The starting design is a 72-residue minibinder that lies along an exposed β-strand of the protein-export protein SecB from Alphaproteobacteria. Nothing here has been assayed: all structures and effects on binding are computed predictions.

Target sequence: MAENPAANGAQPNPEAPGNDAQLNALAQYAKDISFENPNAPRSLQPQTEPPQIGIQVNVNAKQLSETDFEVDLTLEGSAKIGNDTLFAFDLTYSGVFRAVNIAPETLHFVIMVECPRLLFPFARQIVADLVRNGGFPPLYIDPIDFIALYRQKAAENAGQGLAPAAPLAN

Starting sequence: DDYDDDNKRILVEIFIFRKSEDGSPEYNLEFAYYPLNSPEDIEKVEKIAEELFEEKKEELKAEGASMKMRIV

Here is the predicted structure of the unmutated complex.
Amino acid sequence: MAENPAANGAQPNPEAPGNDAQLNALAQYAKDISFENPNAPRSLQPQTEPPQIGIQVNVNAKQLSETDFEVDLTLEGSAKIGNDTLFAFDLTYSGVFRAVNIAPETLHFVIMVECPRLLFPFARQIVADLVRNGGFPPLYIDPIDFIALYRQKAAENAGQGLAPAAPLAN
Amino acid sequence: DDYDDDNKRILVEIFIFRKSEDGSPEYNLEFAYYPLNSPEDIEKVEKIAEELFEEKKEELKAEGASMKMRIV
Repeated sequence: MAENPAANGAQPNPEAPGNDAQLNALAQYAKDISFENPNAPRSLQPQTEPPQIGIQVNVNAKQLSETDFEVDLTLEGSAKIGNDTLFAFDLTYSGVFRAVNIAPETLHFVIMVECPRLLFPFARQIVADLVRNGGFPPLYIDPIDFIALYRQKAAENAGQGLAPAAPLAN
Repeated sequence: DDYDDDNKRILVEIFIFRKSEDGSPEYNLEFAYYPLNSPEDIEKVEKIAEELFEEKKEELKAEGASMKMRIV
């Protein structure tokens, strides 16, 4: 589907996107924070091998009103050597966003992609601070290119037969 | 770690799409970092990654899923 922003016949006919479209963050907050260093102080000794790092990211959105959405960005992670846990964390960092004059098709992208993109740097720093306060070097989760994930999914839908990388719209 | 920029890791990225119980779309990204100390680690991690991928698809009841592996 070749729908360009510059082309006439974009999604909303009476409310052209781009001029009147607005997205505002009304609130940002941590909903849940946990950190564990269960084998301290031994976990803080120099290790003979680098730890295995696992990080899970979940994005969920809940509509609060016709224009307002709560987007939850959940970061869970752990560092392990063998079966021994050095540390583990869980963070749900959320925001309330107001989206006005945004076409329905574009709204899904804004809420599920753009909003998490805006929240991620704050959540990333909170995780780094948690790990640092656990006595370890800070863990900075690699940047996630949420926009690229969305564009990759759109290209795969147009190509058909490519393995889906980001099934945001099935 | 004082010896260099050559200390690489293997990154496994898993993307899983599903609908939550209320029908809302939801997605998960999983990043697993493994040490890369020798070329043999690549094959070991490939096996681990395939097992992890199947486990996560079942655990999260995936409706769509993909996996990539690369050196970082």

The binder's second strand pairs with the target, its Tyr27, Leu29, Phe31 and Tyr33 forming backbone hydrogen bonds with SecB Val59, Val57, Ile55 and Ile53, respectively. Side chains on this face also reach target Met112, Ile144 and Leu149. On the opposite face, binder Glu26 and Asn28 meet target Asn58, and binder Glu30 meets target Gln56. Each mutant is made from, and compared with, the best design so far, called the incumbent.

## Mutant 1: E26P

Following E26P, the complex shows impaired predicted binding. Binder Glu26 hydrogen-bonds to target Asn58, whereas the proline mutant cannot be placed reliably. Proline lacks both the carboxylate and a backbone NH, so it may forfeit that bond and distort the pairing strand.

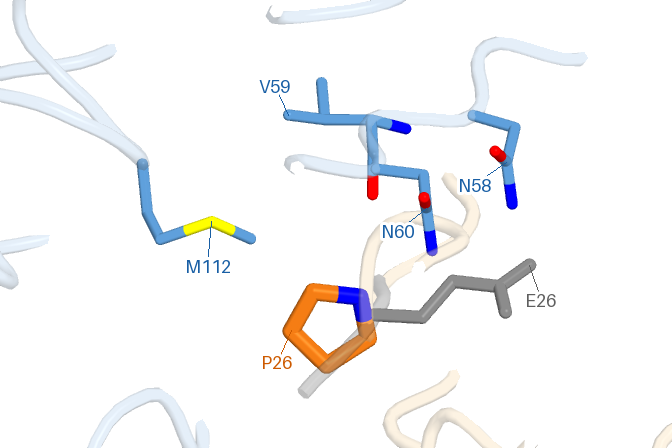
E26P laid onto the earlier pose near target Asn58, Val59 and Asn60, with the old side chain gray, the new one orange and target residues blue. Each close-up shows one of several predicted models, with close polar atoms joined by dashes; the text goes by what most predictions agree on, which may be fewer bonds.

## Mutant 2: Y33V

The predicted consequence of Y33V is weakened binding. Binder Tyr33 pairs with and rests against target Ile53, and hydrogen-bonds to target Asp142. Valine is probably too short to serve both partners, although the mutant's position on SecB is too uncertain to confirm this.

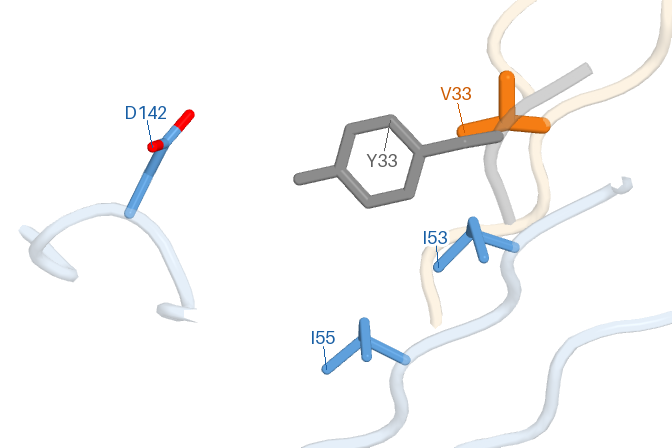
Y33V beside target Ile53, Ile55 and Asp142.

## Mutant 3: S24L

Predicted affinity for the S24L variant goes up sharply, and it becomes the incumbent. Binder Ser24 only grazes target Ala61, while leucine settles against target Ala61, Lys62 and Ile111. The binder shifts, bringing its Phe17 to target Met112 and its Pro25 to target Ile111, although its Asn28 leaves target Asn58. Additional buried nonpolar surface plausibly accounts for the gain.

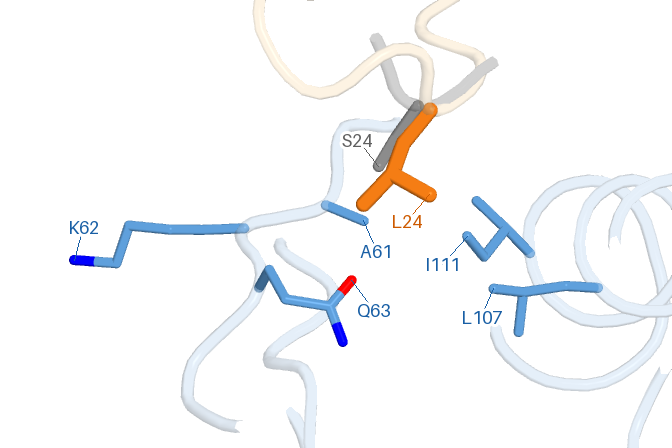
S24L near target Ala61, Lys62 and Ile111, with the old binder laid onto the new pose.

## Mutant 4: S20N

The computed effect of S20N on binding, judged against the incumbent, is an improvement, and the edit is kept. Binder Ser20 scarcely reaches target Ala61; asparagine hydrogen-bonds to that residue's backbone and to target Asn60. The longer amide seems to span a gap that serine cannot. Binder Asn28 also recovers its bond to target Asn58.

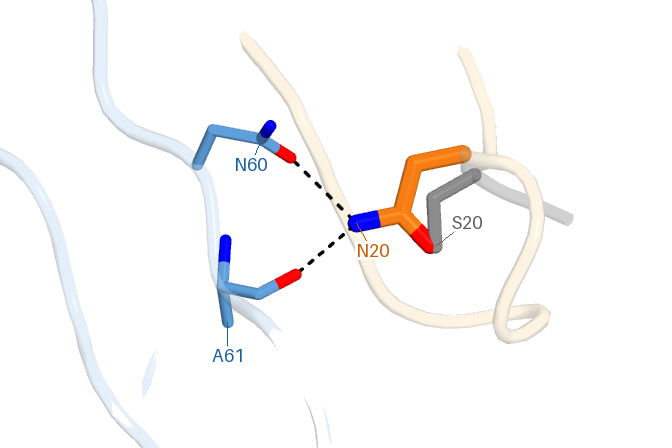
S20N beside target Asn60 and Ala61.

## Mutant 5: R9K and E30F

Together, R9K and E30F improve predicted binding, and both are carried forward. Binder Arg9 brushes target Pro50, Pro51 and Gln52, whereas Lys9 has no lasting contact. Binder Phe30 lies against target Gln56 as the glutamate does, perhaps offering the amide a broader surface. Binder Tyr3 also gains contacts with target Phe87 and Pro137. This comparison alone cannot separate the edits.

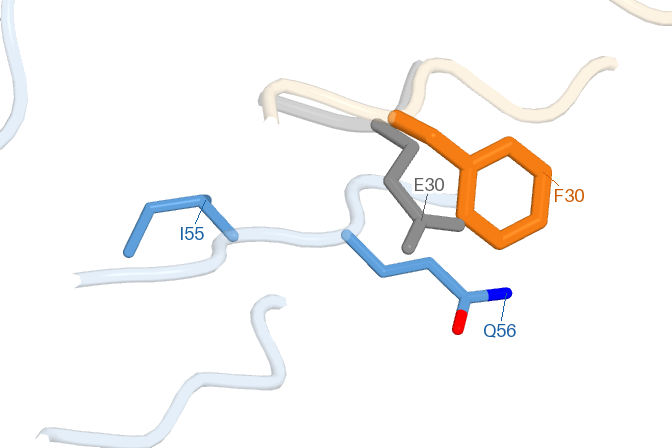
E30F beside target Ile55 and Gln56.

## Mutant 6: L29M and S66H

What L29M and S66H do, in essence, is greatly reduce predicted binding. Binder Leu29 pairs with target Val57 and nestles against target Ile144 and Leu149; methionine pairs with target Val59 instead. Binder position 66 trades a hydrogen bond to target Gln152 for one to Glu156. In the shifted pose, binder Phe17 and Asn20 lose contacts. A slipped strand register may be responsible, but neither edit can be singled out.

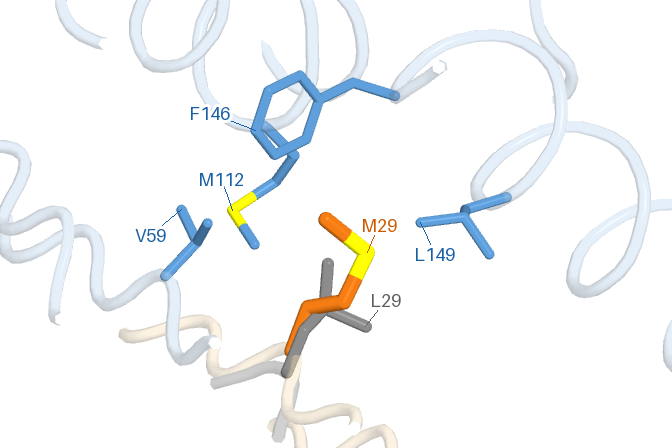
L29M near target Val59, Met112, Phe146 and Leu149, with the old binder laid onto the new pose.

## Mutant 7: F30H

Following F30H, the modelled complex shows impaired binding. Binder Phe30 contacts target Gln56, while histidine touches and hydrogen-bonds to both Gln56 and Asn58 of SecB. These bonds form in a different pose, and apparently do not compensate for leaving the incumbent's arrangement.

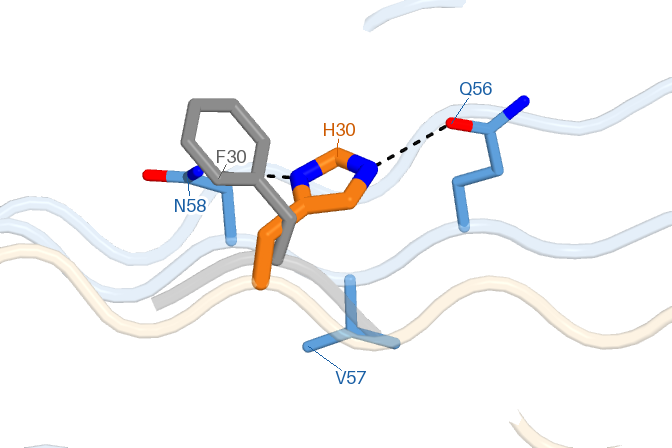
F30H near target Gln56, Val57 and Asn58, with the old binder laid onto the new pose.

## Mutant 8: D22E and L29E

The expected consequence of D22E with L29E is severely weakened binding. Binder Asp22 hydrogen-bonds to the backbone of target Gln63, but Glu22 finds no stable partner. With the binder repositioned, its Glu29 abandons the leucine's nonpolar neighbours, pairs with target Val59 and forms a salt bridge with target Lys153. The cost of burying a charge is a likely cause, though the loss at position 22 may contribute.

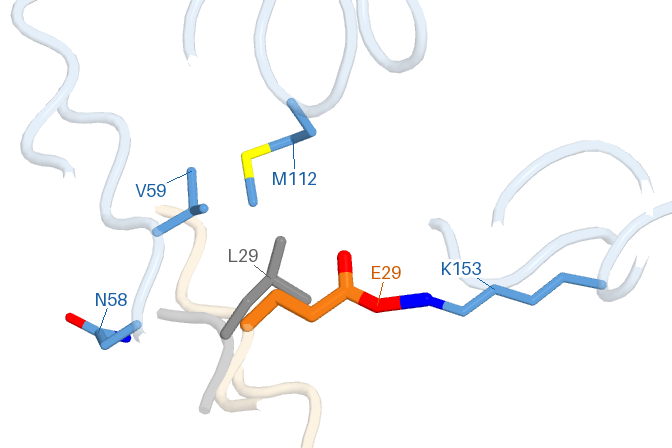
L29E near target Asn58, Val59 and Lys153, with the old binder laid onto the new pose.

## Mutant 9: K19L

Predicted affinity for the K19L variant falls steeply. Binder Lys19 has only glancing contact with target His108, and leucine makes no persistent contact. The binder adopts another pose, which these local contacts do not explain.

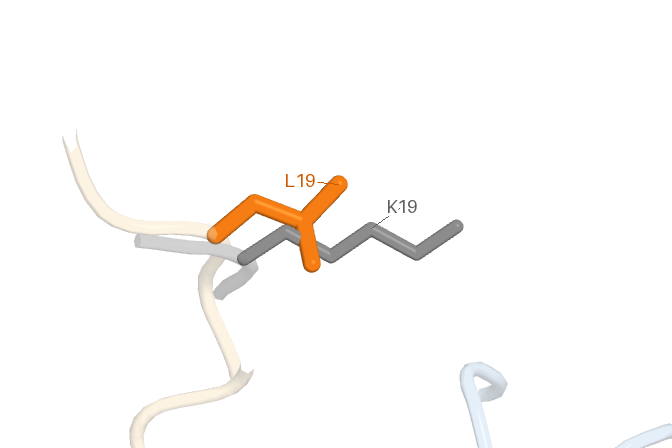
K19L with the old binder laid onto the new pose and no target residue close enough to draw.

## Mutant 10: K9R

The effect of K9R on predicted binding is essentially neutral, and the incumbent keeps Lys9. Neither side chain engages SecB consistently. Binder Tyr3 loses target Phe87 and Pro137, while binder Phe31 and Tyr34 gain target Val57 and Gln52, respectively. Since this reversal leaves Phe30 in place, it suggests that E30F supplies the gain in mutant 5.

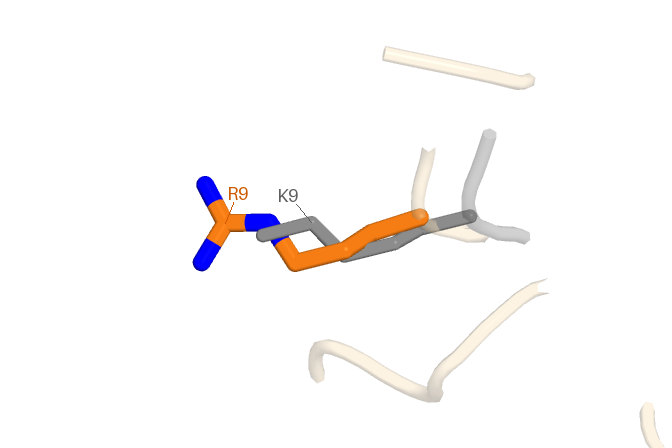
K9R, with no target residue near enough to show.

## Mutant 11: Y27M

Y27M has little effect on computed binding and is not retained. Like binder Tyr27, methionine makes backbone bonds to target Asn58 and Val59 and contacts target Val59 and Met112. It exchanges target Leu149 for Phe146 and lacks the hydrogen bond to the Met112 backbone. Nonpolar bulk therefore seems more important here than the hydroxyl.

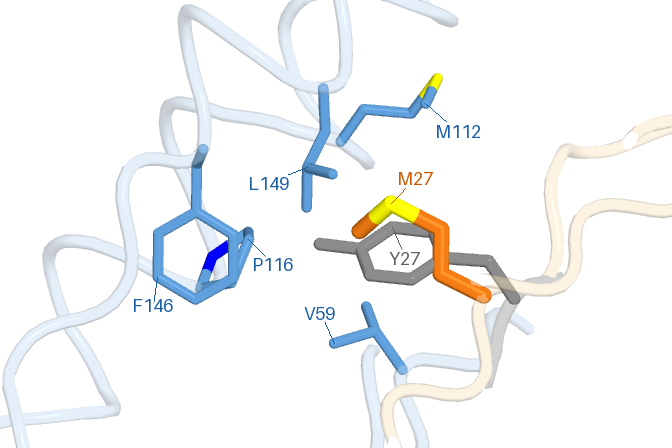
Y27M among target Val59, Met112, Pro116, Phe146 and Leu149.

## Mutant 12: K19H and L29F

What K19H and L29F do is leave predicted binding much as it is, so the incumbent stands. Binder His19, like lysine, only skims target His108. Binder Phe29 keeps the backbone pairing with target Val57 and the contacts with target Ile144 and Leu149, though it no longer leans on Val57. The site appears to accept an aromatic ring without a change of register.

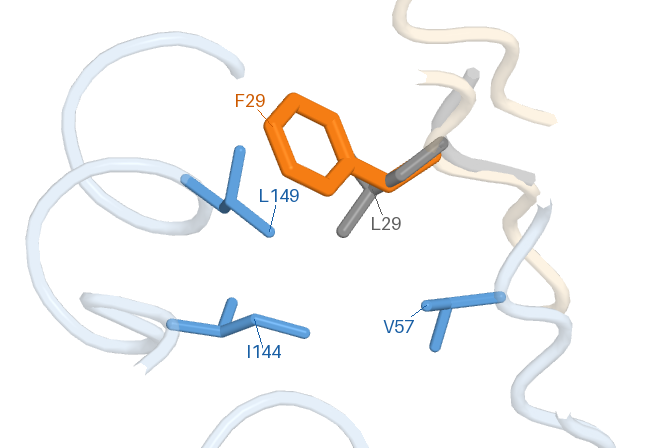
L29F beside target Val57, Ile144 and Leu149.

## Mutant 13: F17L and P25V

Following F17L and P25V, the complex shows strongly impaired predicted binding. Binder Phe17 reaches target Met112 and Lys153, and leucine holds neither. Binder Pro25 fits against target His108, Ile111 and Met112; valine retains only His108, adding a backbone hydrogen bond to it. The pose shifts, and binder Leu24 also loses target Ile111. Poorer coverage of this helix probably matters, but each edit's share is unknown.

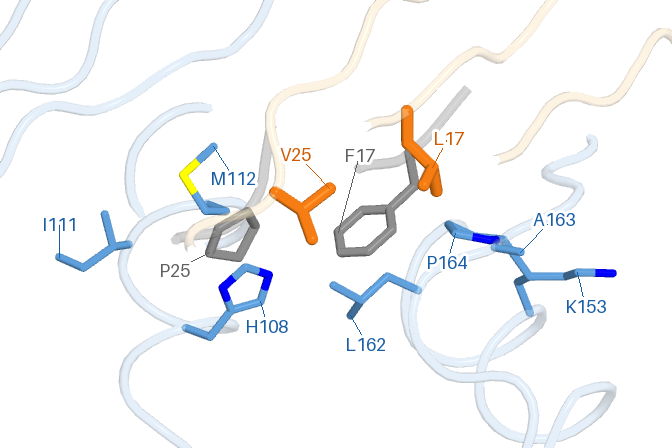
P25V and F17L with target residues including His108, Ile111, Met112 and Lys153.

## Mutant 14: G64K

The modelled consequence of G64K is much weaker binding. Binder Gly64 lies just within reach of target Glu156, yet lysine forms no lasting contact, and the pose changes. The contacts offer no explanation; glycine may permit a backbone shape that lysine disfavours.

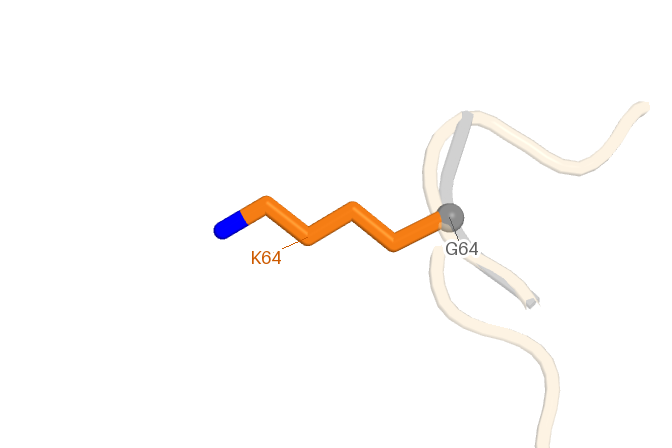
G64K with the old binder laid onto the new pose and no target residue within drawing distance.

## Mutant 15: Y3D and A65Y

Predicted affinity for the variant carrying Y3D and A65Y drops markedly. Binder Tyr3 sits among target Pro51, Ile53, Phe87, Pro137, Pro138 and Leu139 and hydrogen-bonds to the Pro137 backbone; aspartate maintains none of this. Binder position 65 goes from marginal contact with target Glu156 to a backbone hydrogen bond. A small charged residue probably suits the nonpolar patch poorly, although A65Y may share the blame.

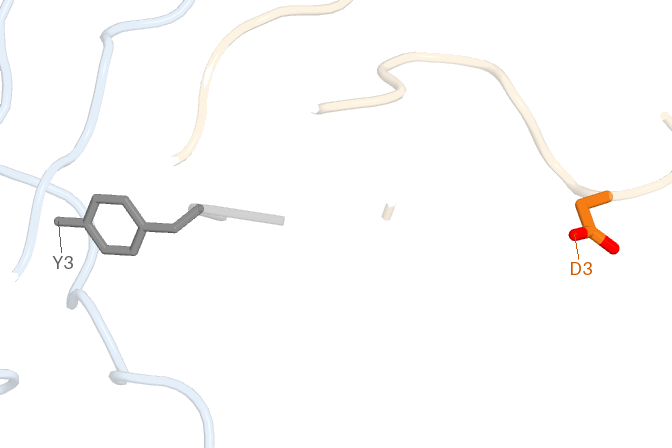
Y3D with the old binder laid onto the new pose and no target residue close enough to appear.

## The resulting design

The best design overall is mutant 5, which carries R9K, S20N, S24L and E30F. Its predicted binding is far better than that of the start, and its interface is modelled with confidence.

Final sequence: DDYDDDNKKILVEIFIFRKNEDGLPEYNLFFAYYPLNSPEDIEKVEKIAEELFEEKKEELKAEGASMKMRIV

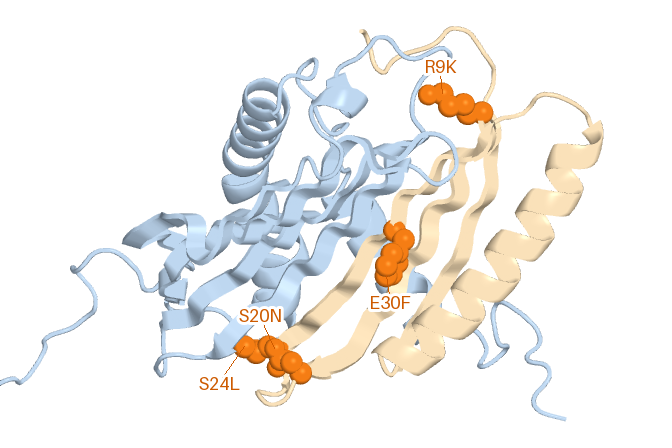
The whole final complex, with the target pale blue, the binder pale orange and side chains that differ from the start as orange spheres.

The predictions favor a binder strand whose positions 27, 29 and 31 pair with target Val59, Val57 and Ile55 and present large, mainly nonpolar side chains. Tyrosine or methionine serves at 27, and leucine or, in the combination tried, phenylalanine at 29. On the other face, binder Glu26 and Asn28 hydrogen-bond to target Asn58, while position 30 prefers phenylalanine to histidine and probably to glutamate.

Around this strand, the favored binder covers the target helix at Ile111 and Met112 with its Leu24, Pro25 and Phe17, leucine at 24 giving the largest predicted gain. It also uses Asn20 to bond to target Asn60 and Ala61, and Tyr3 to fill the patch around target Pro137.

The predictions argue against proline at binder position 26, valine at 33, leucine at 19 and lysine at 64, even though the last two positions hardly meet SecB. With less certainty, because the evidence comes from paired edits, they also discourage acidic residues at 3 or 29, a slipped strand register, and the loss of Phe17 and Pro25.